Student: The target is a nuclear transport factor 2 family protein from Phenylobacterium: MQTIENKEIVATAMAALATGDNRPFYEAMAEDVIWRPMVGGVWGDVHHGRARARDNLFAPLRKQYASAYTNTATNIFAAGDAVIVEAQGAVTLKSGKTYNNRYCFVIEMADGKMQEVREYLDSALAEAVLELLKG

The starting design is an 83-residue minibinder: SLKIELSDEDADIVQDLIEELEASGEAVNVTEKDFMKRLAERTGNPDVAALAKMSPEELDRAVMELAKNGDKAAQIVFDFQGF

Structure prediction before any mutation:
Amino acid sequence: MQTIENKEIVATAMAALATGDNRPFYEAMAEDVIWRPMVGGVWGDVHHGRARARDNLFAPLRKQYASAYTNTATNIFAAGDAVIVEAQGAVTLKSGKTYNNRYCFVIEMADGKMQEVREYLDSALAEAVLELLKG
Amino acid sequence: SLKIELSDEDADIVQDLIEELEASGEAVNVTEKDFMKRLAERTGNPDVAALAKMSPEELDRAVMELAKNGDKAAQIVFDFQGF
Repeated sequence: MQTIENKEIVATAMAALATGDNRPFYEAMAEDVIWRPMVGGVWGDVHHGRARARDNLFAPLRKQYASAYTNTATNIFAAGDAVIVEAQGAVTLKSGKTYNNRYCFVIEMADGKMQEVREYLDSALAEAVLELLKG
Repeated sequence: SLKIELSDEDADIVQDLIEELEASGEAVNVTEKDFMKRLAERTGNPDVAALAKMSPEELDRAVMELAKNGDKAAQIVFDFQGF
């Protein structure tokens, strides 16, 4: 059963991310991952591919950060090929504001990689403190 | 097989380019491929030029592998374009 192995893969990636090391999480994504921010507006564009999610979502957000970004799993659940992570983000922005969003990631796993990520977050918080993505 | 290797001097130039992009306000919108193309122009390094010609997917894989294997310039690029 892959369910236990999938949960461990995601838990390992999140443990690194909690310390500010995003590389294990990035490596755990499939190259053809589908990243779905479950929000409206410019934030809600679906990104097909890890490289495109990097260029069009992760990097523009990262460039607003003044501190290391951490995201700490508070709960991890697994069922079938899905892993669900509730998480607490933490970062200080270049504006001086804090951005400590809360997330639920619904991760569809295939072949030991994250094949689709549905990202739920507090969009009101994001819109209050983040600059809009280029669009 | 083609082996790509960035130098310590390339790492210094990566830092300078990042500072310039941040000062101009361009950093938010630069893609990894755009960054690598600019880096190739500045370094004259044929390995950087080879990276700059890759598809976005190939470049993502190459930068990640270089950074994972301890390439200082690639680590800086990965962190600049990472989350």

How does it sit on the target?

Tutor: Binder helices 4 and 5 lie against an arginine-rich surface. The binder's Asp60 pairs with target Arg50 and Arg54, and its Asp79 with target Arg23. Its terminal Phe83 rests among target Leu17, Asn22, Phe25 and Phe58, while the loop after its first helix runs past target Asp55, Pro60 and Lys63. All structures and binding effects here are computed estimates, untested by experiment.

Student: Each step modifies the best design so far, the parent sequence. Does p.Phe80Trp improve binding, or is it a liability?

Tutor: It is predicted to improve binding and is carried forward. Both rings, in helix 5, lie against target Lys63, and the larger indole may cover the lysine's carbon chain better. Elsewhere, binder Glu57 gains a salt bridge to target Arg52, and binder Gln81 loses a backbone hydrogen bond to target Arg54.

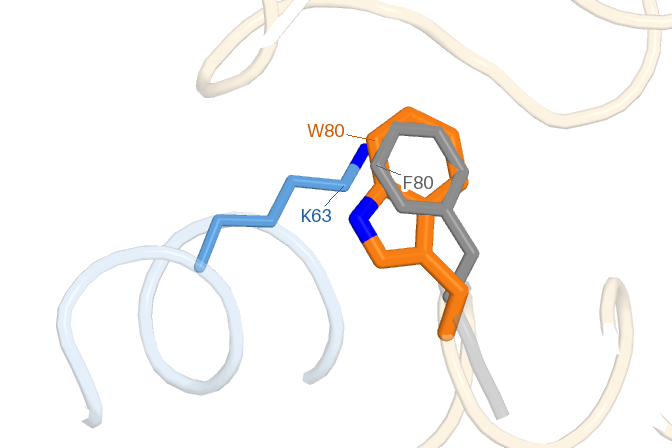
The p.Phe80Trp mutation beside target Lys63, with the old side chain gray, the new one orange and target residues blue. Each close-up shows one of several predicted models, with close polar atoms joined by dashes; the text goes by what most predictions agree on, which may be fewer bonds.

Student: Would p.Gly82Thr likely compromise the binder's hold?

Tutor: Unlikely; the predicted hold stays about the same, so the parent sequence keeps glycine. In the terminal loop, glycine only grazes the target. Threonine touches target Asn22, Tyr26 and Arg54 and hydrogen-bonds to that arginine, yet these contacts bring no clear benefit here.

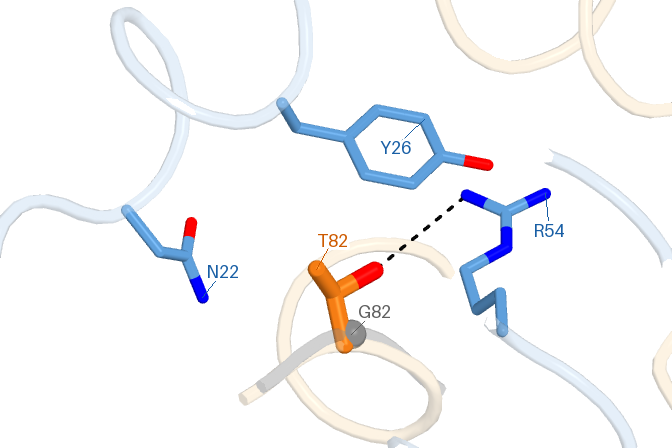
The p.Gly82Thr mutation with target Asn22, Tyr26 and Arg54.

Student: Should p.Gln81Met be considered a gain-of-binding variant?

Tutor: Yes, it gains modeled binding and joins Trp80 in the parent sequence. This helix 5 position keeps its packing against target Arg54 and Ala59 but gives up hydrogen bonds to target Asp55 and Lys63. A flexible, nonpolar chain may fill the space without the cost of stripping water from an amide.

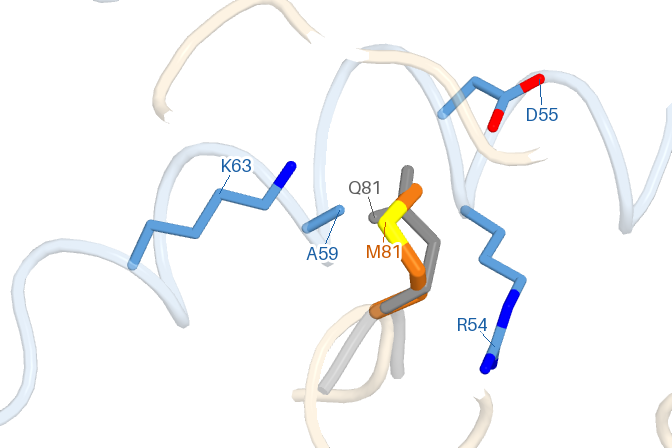
The p.Gln81Met mutation with target Arg54, Asp55, Ala59 and Lys63.

Student: What's the binding verdict on p.Glu22Asp?

Tutor: Indifferent: no real change is predicted, and glutamate stays. Either acid in helix 1 pairs with target Lys94, suggesting that this contact tolerates a shorter chain. Binder Asp60 also regains a salt bridge to target Arg54, without evident benefit.

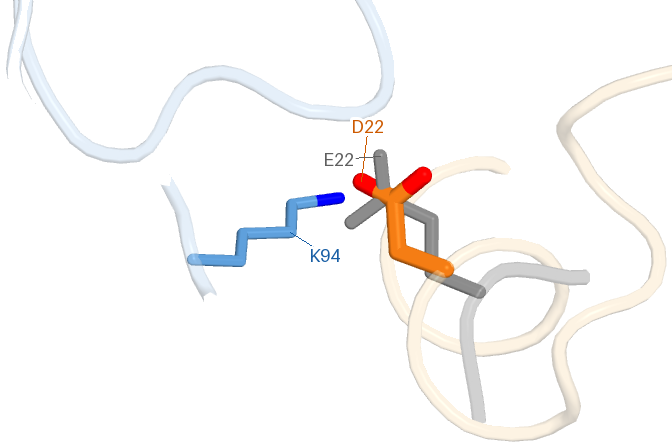
The p.Glu22Asp mutation with target Lys94.

Student: Hypothetically, would p.Asp60Asn make binding worse or better?

Tutor: Far worse, by prediction. In the parent sequence, this helix 4 aspartate pairs with target Arg50, hydrogen-bonds to target Tyr26, and nestles against that tyrosine and target Ala51. With asparagine, the binder cannot be placed reliably. The amide is similar in size but neutral, which suggests that the charge matters.

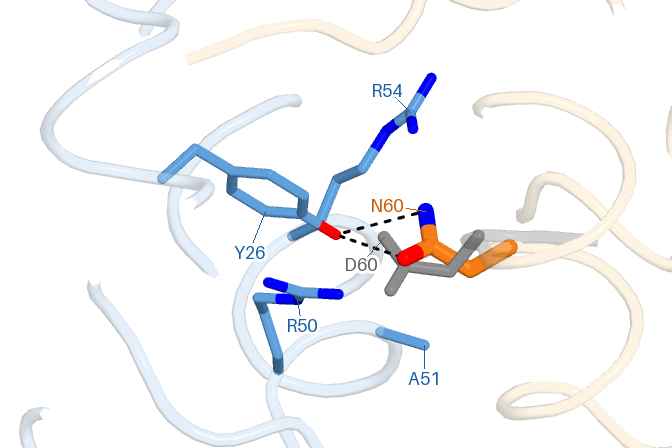
The p.Asp60Asn mutation with target Tyr26, Arg50, Ala51 and Arg54.

Student: True or false: p.Met81Ala would cost the binder some binding.

Tutor: True, and the predicted loss is large. Alanine scarcely reaches target Arg54 and Ala59, where methionine rests, probably leaving a gap. Binder Glu32 and Asp60 gain contact with target Arg54, but binder Phe78 loses its hold on it, and Glu32 loses its backbone hydrogen bond to target Asp55.

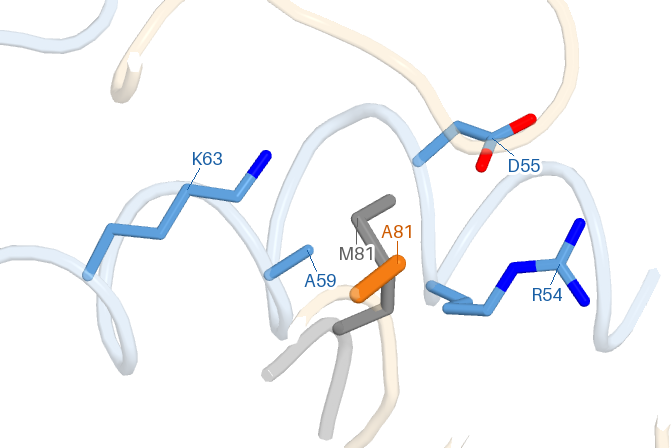
The p.Met81Ala mutation with target Arg54, Asp55, Ala59 and Lys63.

Student: Does p.Asp60Glu improve binding, or is it a liability?

Tutor: It's a severe predicted liability. Aspartate's contacts with target Tyr26, Arg50 and Ala51 give way to a complex with no dependable arrangement. Glutamate keeps the charge but adds a methylene group. Taken with asparagine, this suggests that the site needs both the charge and the short reach.

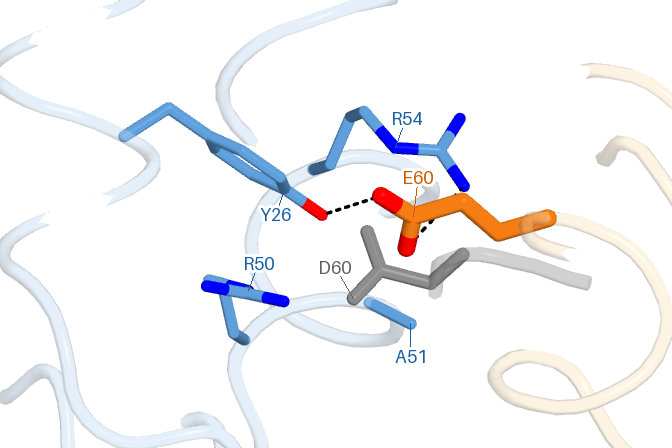
The p.Asp60Glu mutation with target Tyr26, Arg50, Ala51 and Arg54.

Student: With Met81 now present, would p.Gly82Thr likely compromise the hold?

Tutor: Unlikely; the hold is expected to tighten, and Thr82 enters the parent sequence. Where glycine makes little contact, threonine hydrogen-bonds to target Asn22 and leans on target Tyr26 and Arg54. That arginine gains packing with binder Glu32 and a salt bridge with binder Asp60, while losing packing with binder Phe78. Only position 81 differs from the earlier threonine step, so the benefit appears to depend on that neighbor.

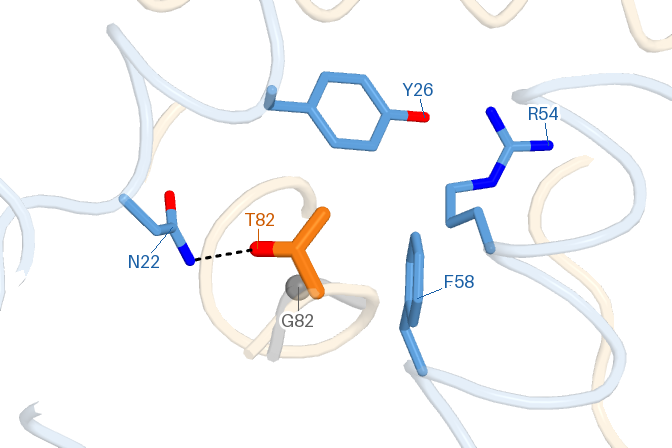
The p.Gly82Thr mutation with target Asn22, Tyr26, Arg54 and Phe58.

Student: Should p.Gln75Glu be considered a gain-of-binding variant?

Tutor: No, it is predicted to be neutral, and glutamine stays. In helix 5, glutamine only brushes target Arg23, whereas glutamate forms a salt bridge with it. That arginine already pairs with binder Asp79, so another acid may add little.

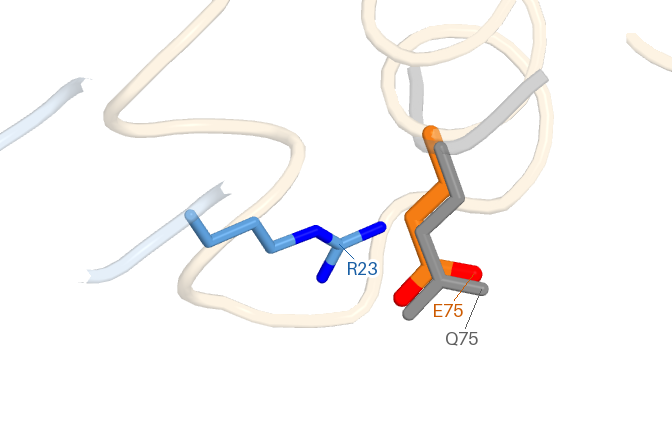
The p.Gln75Glu mutation with target Arg23.

Student: What's the verdict on p.Ala27Gln?

Tutor: Unfavorable: weaker predicted binding. This residue, in the loop after helix 1, keeps its backbone hydrogen bond to target Lys63 and adds packing against the same lysine. The contacts don't explain the loss.

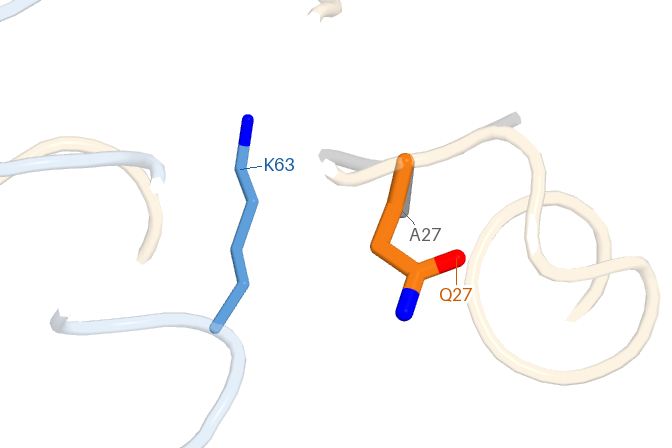
The p.Ala27Gln mutation with target Lys63.

Student: Would p.Ile76Ala make this binder worse or better?

Tutor: Worse, in the model. Neither side chain at this helix 5 position touches the target consistently, but contacts shift elsewhere. Binder Ala27 loses its backbone hydrogen bond to target Lys63, and binder Val28 moves from target Pro60 to Lys63. Target Asp55 loses contact with binder Thr31 and sits close to the like charge of binder Glu32. Isoleucine may support the fold that positions this stretch.

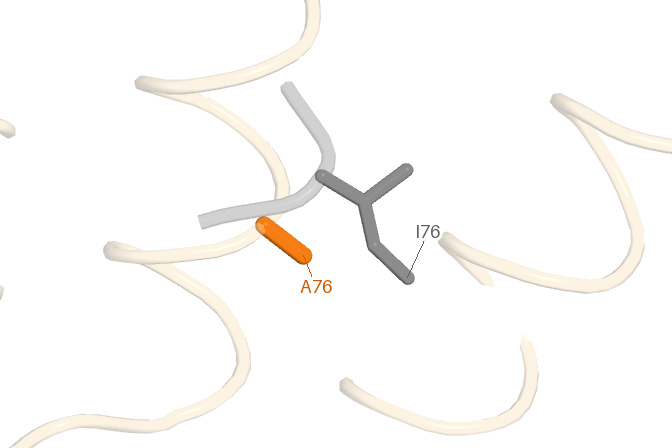
The p.Ile76Ala mutation, with no target residue near enough to be drawn.

Student: True or false: p.Glu57Asn would cost some binding.

Tutor: False; predicted binding is retained, though without a gain, so glutamate stays. In the current parent sequence, this helix 4 residue only skims target Ala51 and Arg52, and asparagine similarly skims target Glu31 and Ala51. There seems to be little to lose.

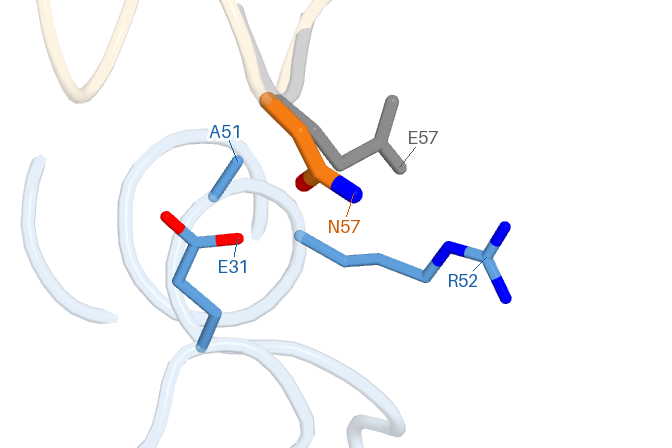
The p.Glu57Asn mutation with target Glu31, Ala51 and Arg52.

Student: Is p.Phe83Leu an improvement or a liability?

Tutor: A liability for predicted binding. The terminal phenylalanine contacts target Leu17, Asn22, Phe25, Phe58 and Tyr69, with a backbone hydrogen bond to Asn22. Leucine keeps only the packing against Asn22. Although hydrophobic, it probably lacks the size and flat face that suit this largely aromatic pocket.

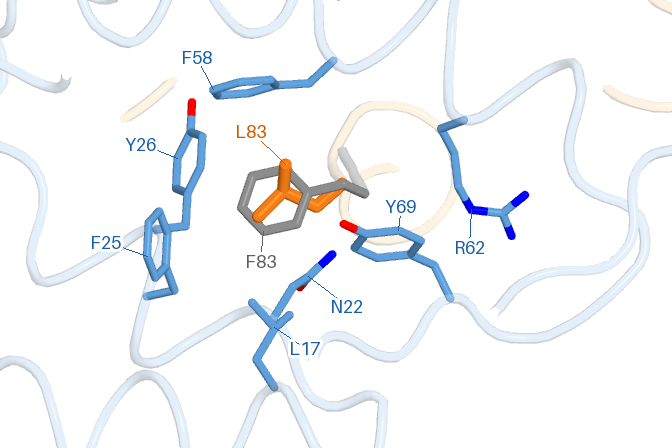
The p.Phe83Leu mutation with target residues including Leu17, Asn22, Phe25, Phe58 and Tyr69.

Student: Would p.Asp79Val likely compromise the hold?

Tutor: Yes, the modeled hold weakens greatly. Aspartate in helix 5 makes a salt bridge to target Arg23 and a backbone hydrogen bond to target Arg62. Valine makes neither, and binder Val28 also slips off target Pro60. The lost charge is a likely cause, perhaps compounded by valine's poor fit in helices.

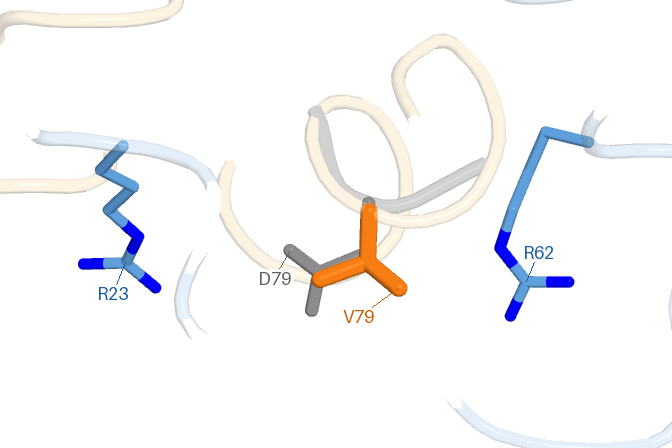
The p.Asp79Val mutation with target Arg23 and Arg62.

Student: Does p.Asp79Leu count as a gain-of-binding variant?

Tutor: No, predicted binding falls sharply. Leucine suits helices and preserves the backbone hydrogen bond to target Arg62, but it cannot pair with target Arg23. Both replacements lose that salt bridge, which points to the charge as the important feature.

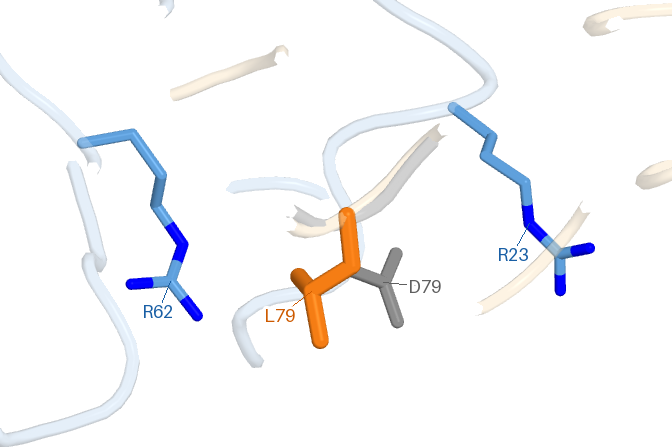
The p.Asp79Leu mutation with target Arg23 and Arg62.

Student: What's the binding verdict on p.Pro56Ser?

Tutor: Indifferent: no real computed change, so proline remains. In helix 4, it lies at the fringe of target Ala51 and Arg54. Serine is just as loosely associated with those residues and target Asp55, so neither seems to contribute much.

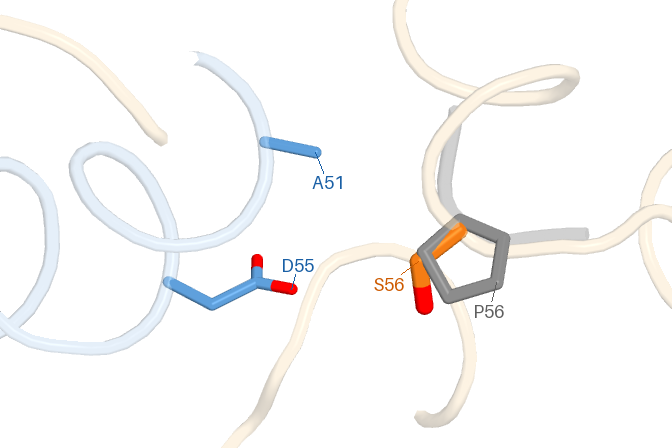
The p.Pro56Ser mutation with target Ala51 and Asp55.

Student: Hypothetically, would p.Arg61Tyr make binding worse or better?

Tutor: Neither, by prediction, and arginine stays. From helix 4 it forms a salt bridge with target Glu31, while tyrosine finds no lasting partner. That bridge appears dispensable, perhaps because water competes well for both charges.

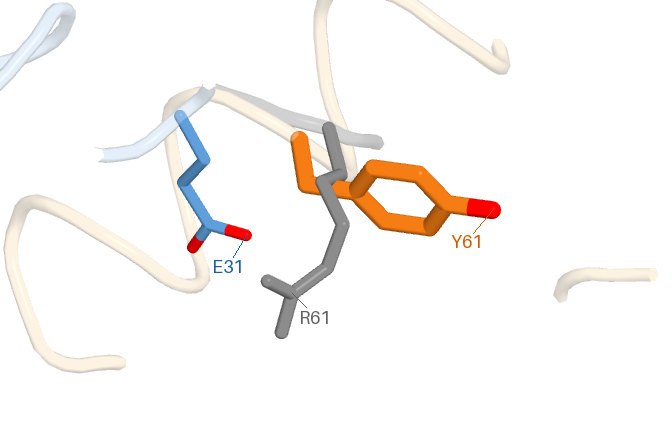
The p.Arg61Tyr mutation with target Glu31.

Student: True or false: p.Met81Leu would cost the binder some binding.

Tutor: True, a large loss is predicted. Leucine still touches target Ala59 but loses methionine's packing against target Arg54. Binder Thr82 trades its hydrogen bond to target Asn22 for simple packing, binder Val28 leaves target Pro60, and binder Asp60 settles against target Arg54. Since glutamine and methionine both fare better than alanine or leucine, a long, unbranched shape seems to matter more than hydrophobicity alone.

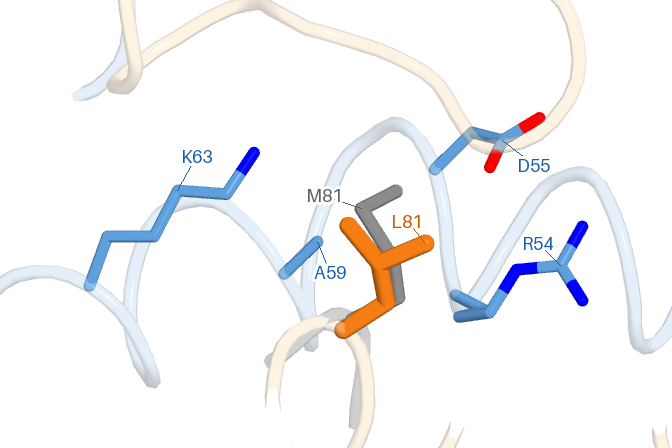
The p.Met81Leu mutation with target Arg54, Asp55, Ala59 and Lys63.

Student: Which design is best overall?

Tutor: The one carrying p.Phe80Trp/p.Gln81Met/p.Gly82Thr, which is predicted to bind far better than the start: SLKIELSDEDADIVQDLIEELEASGEAVNVTEKDFMKRLAERTGNPDVAALAKMSPEELDRAVMELAKNGDKAAQIVFDWMTF

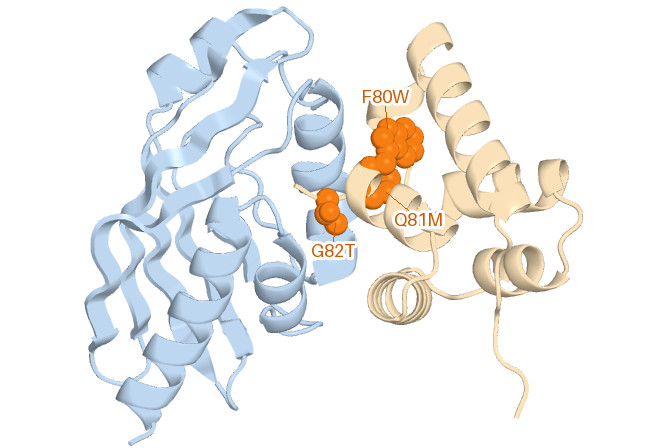
The final complex, with the target pale blue, the binder pale orange and the side chains that differ from the start as orange spheres.

Student: What does this target want from a binder?

Tutor: The predictions favor aspartate at binder position 60, facing target Tyr26, Arg50 and Arg54, and at position 79, facing target Arg23. Along the binder's end, they favor a broad ring at 80 against target Lys63, and flexible, unbranched methionine at 81 against target Arg54 and Ala59. With that methionine present, they prefer threonine at 82 beside target Asn22, followed by phenylalanine at 83 in the target's aromatic pocket.

They disfavor neutralizing either aspartate, lengthening binder Asp60, shortening or branching Met81, shrinking Phe83 or Ile76, and putting glutamine at 27. The mutations tried at binder positions 22, 56, 57, 61 and 75 leave predicted binding about the same, even where a salt bridge is made or broken.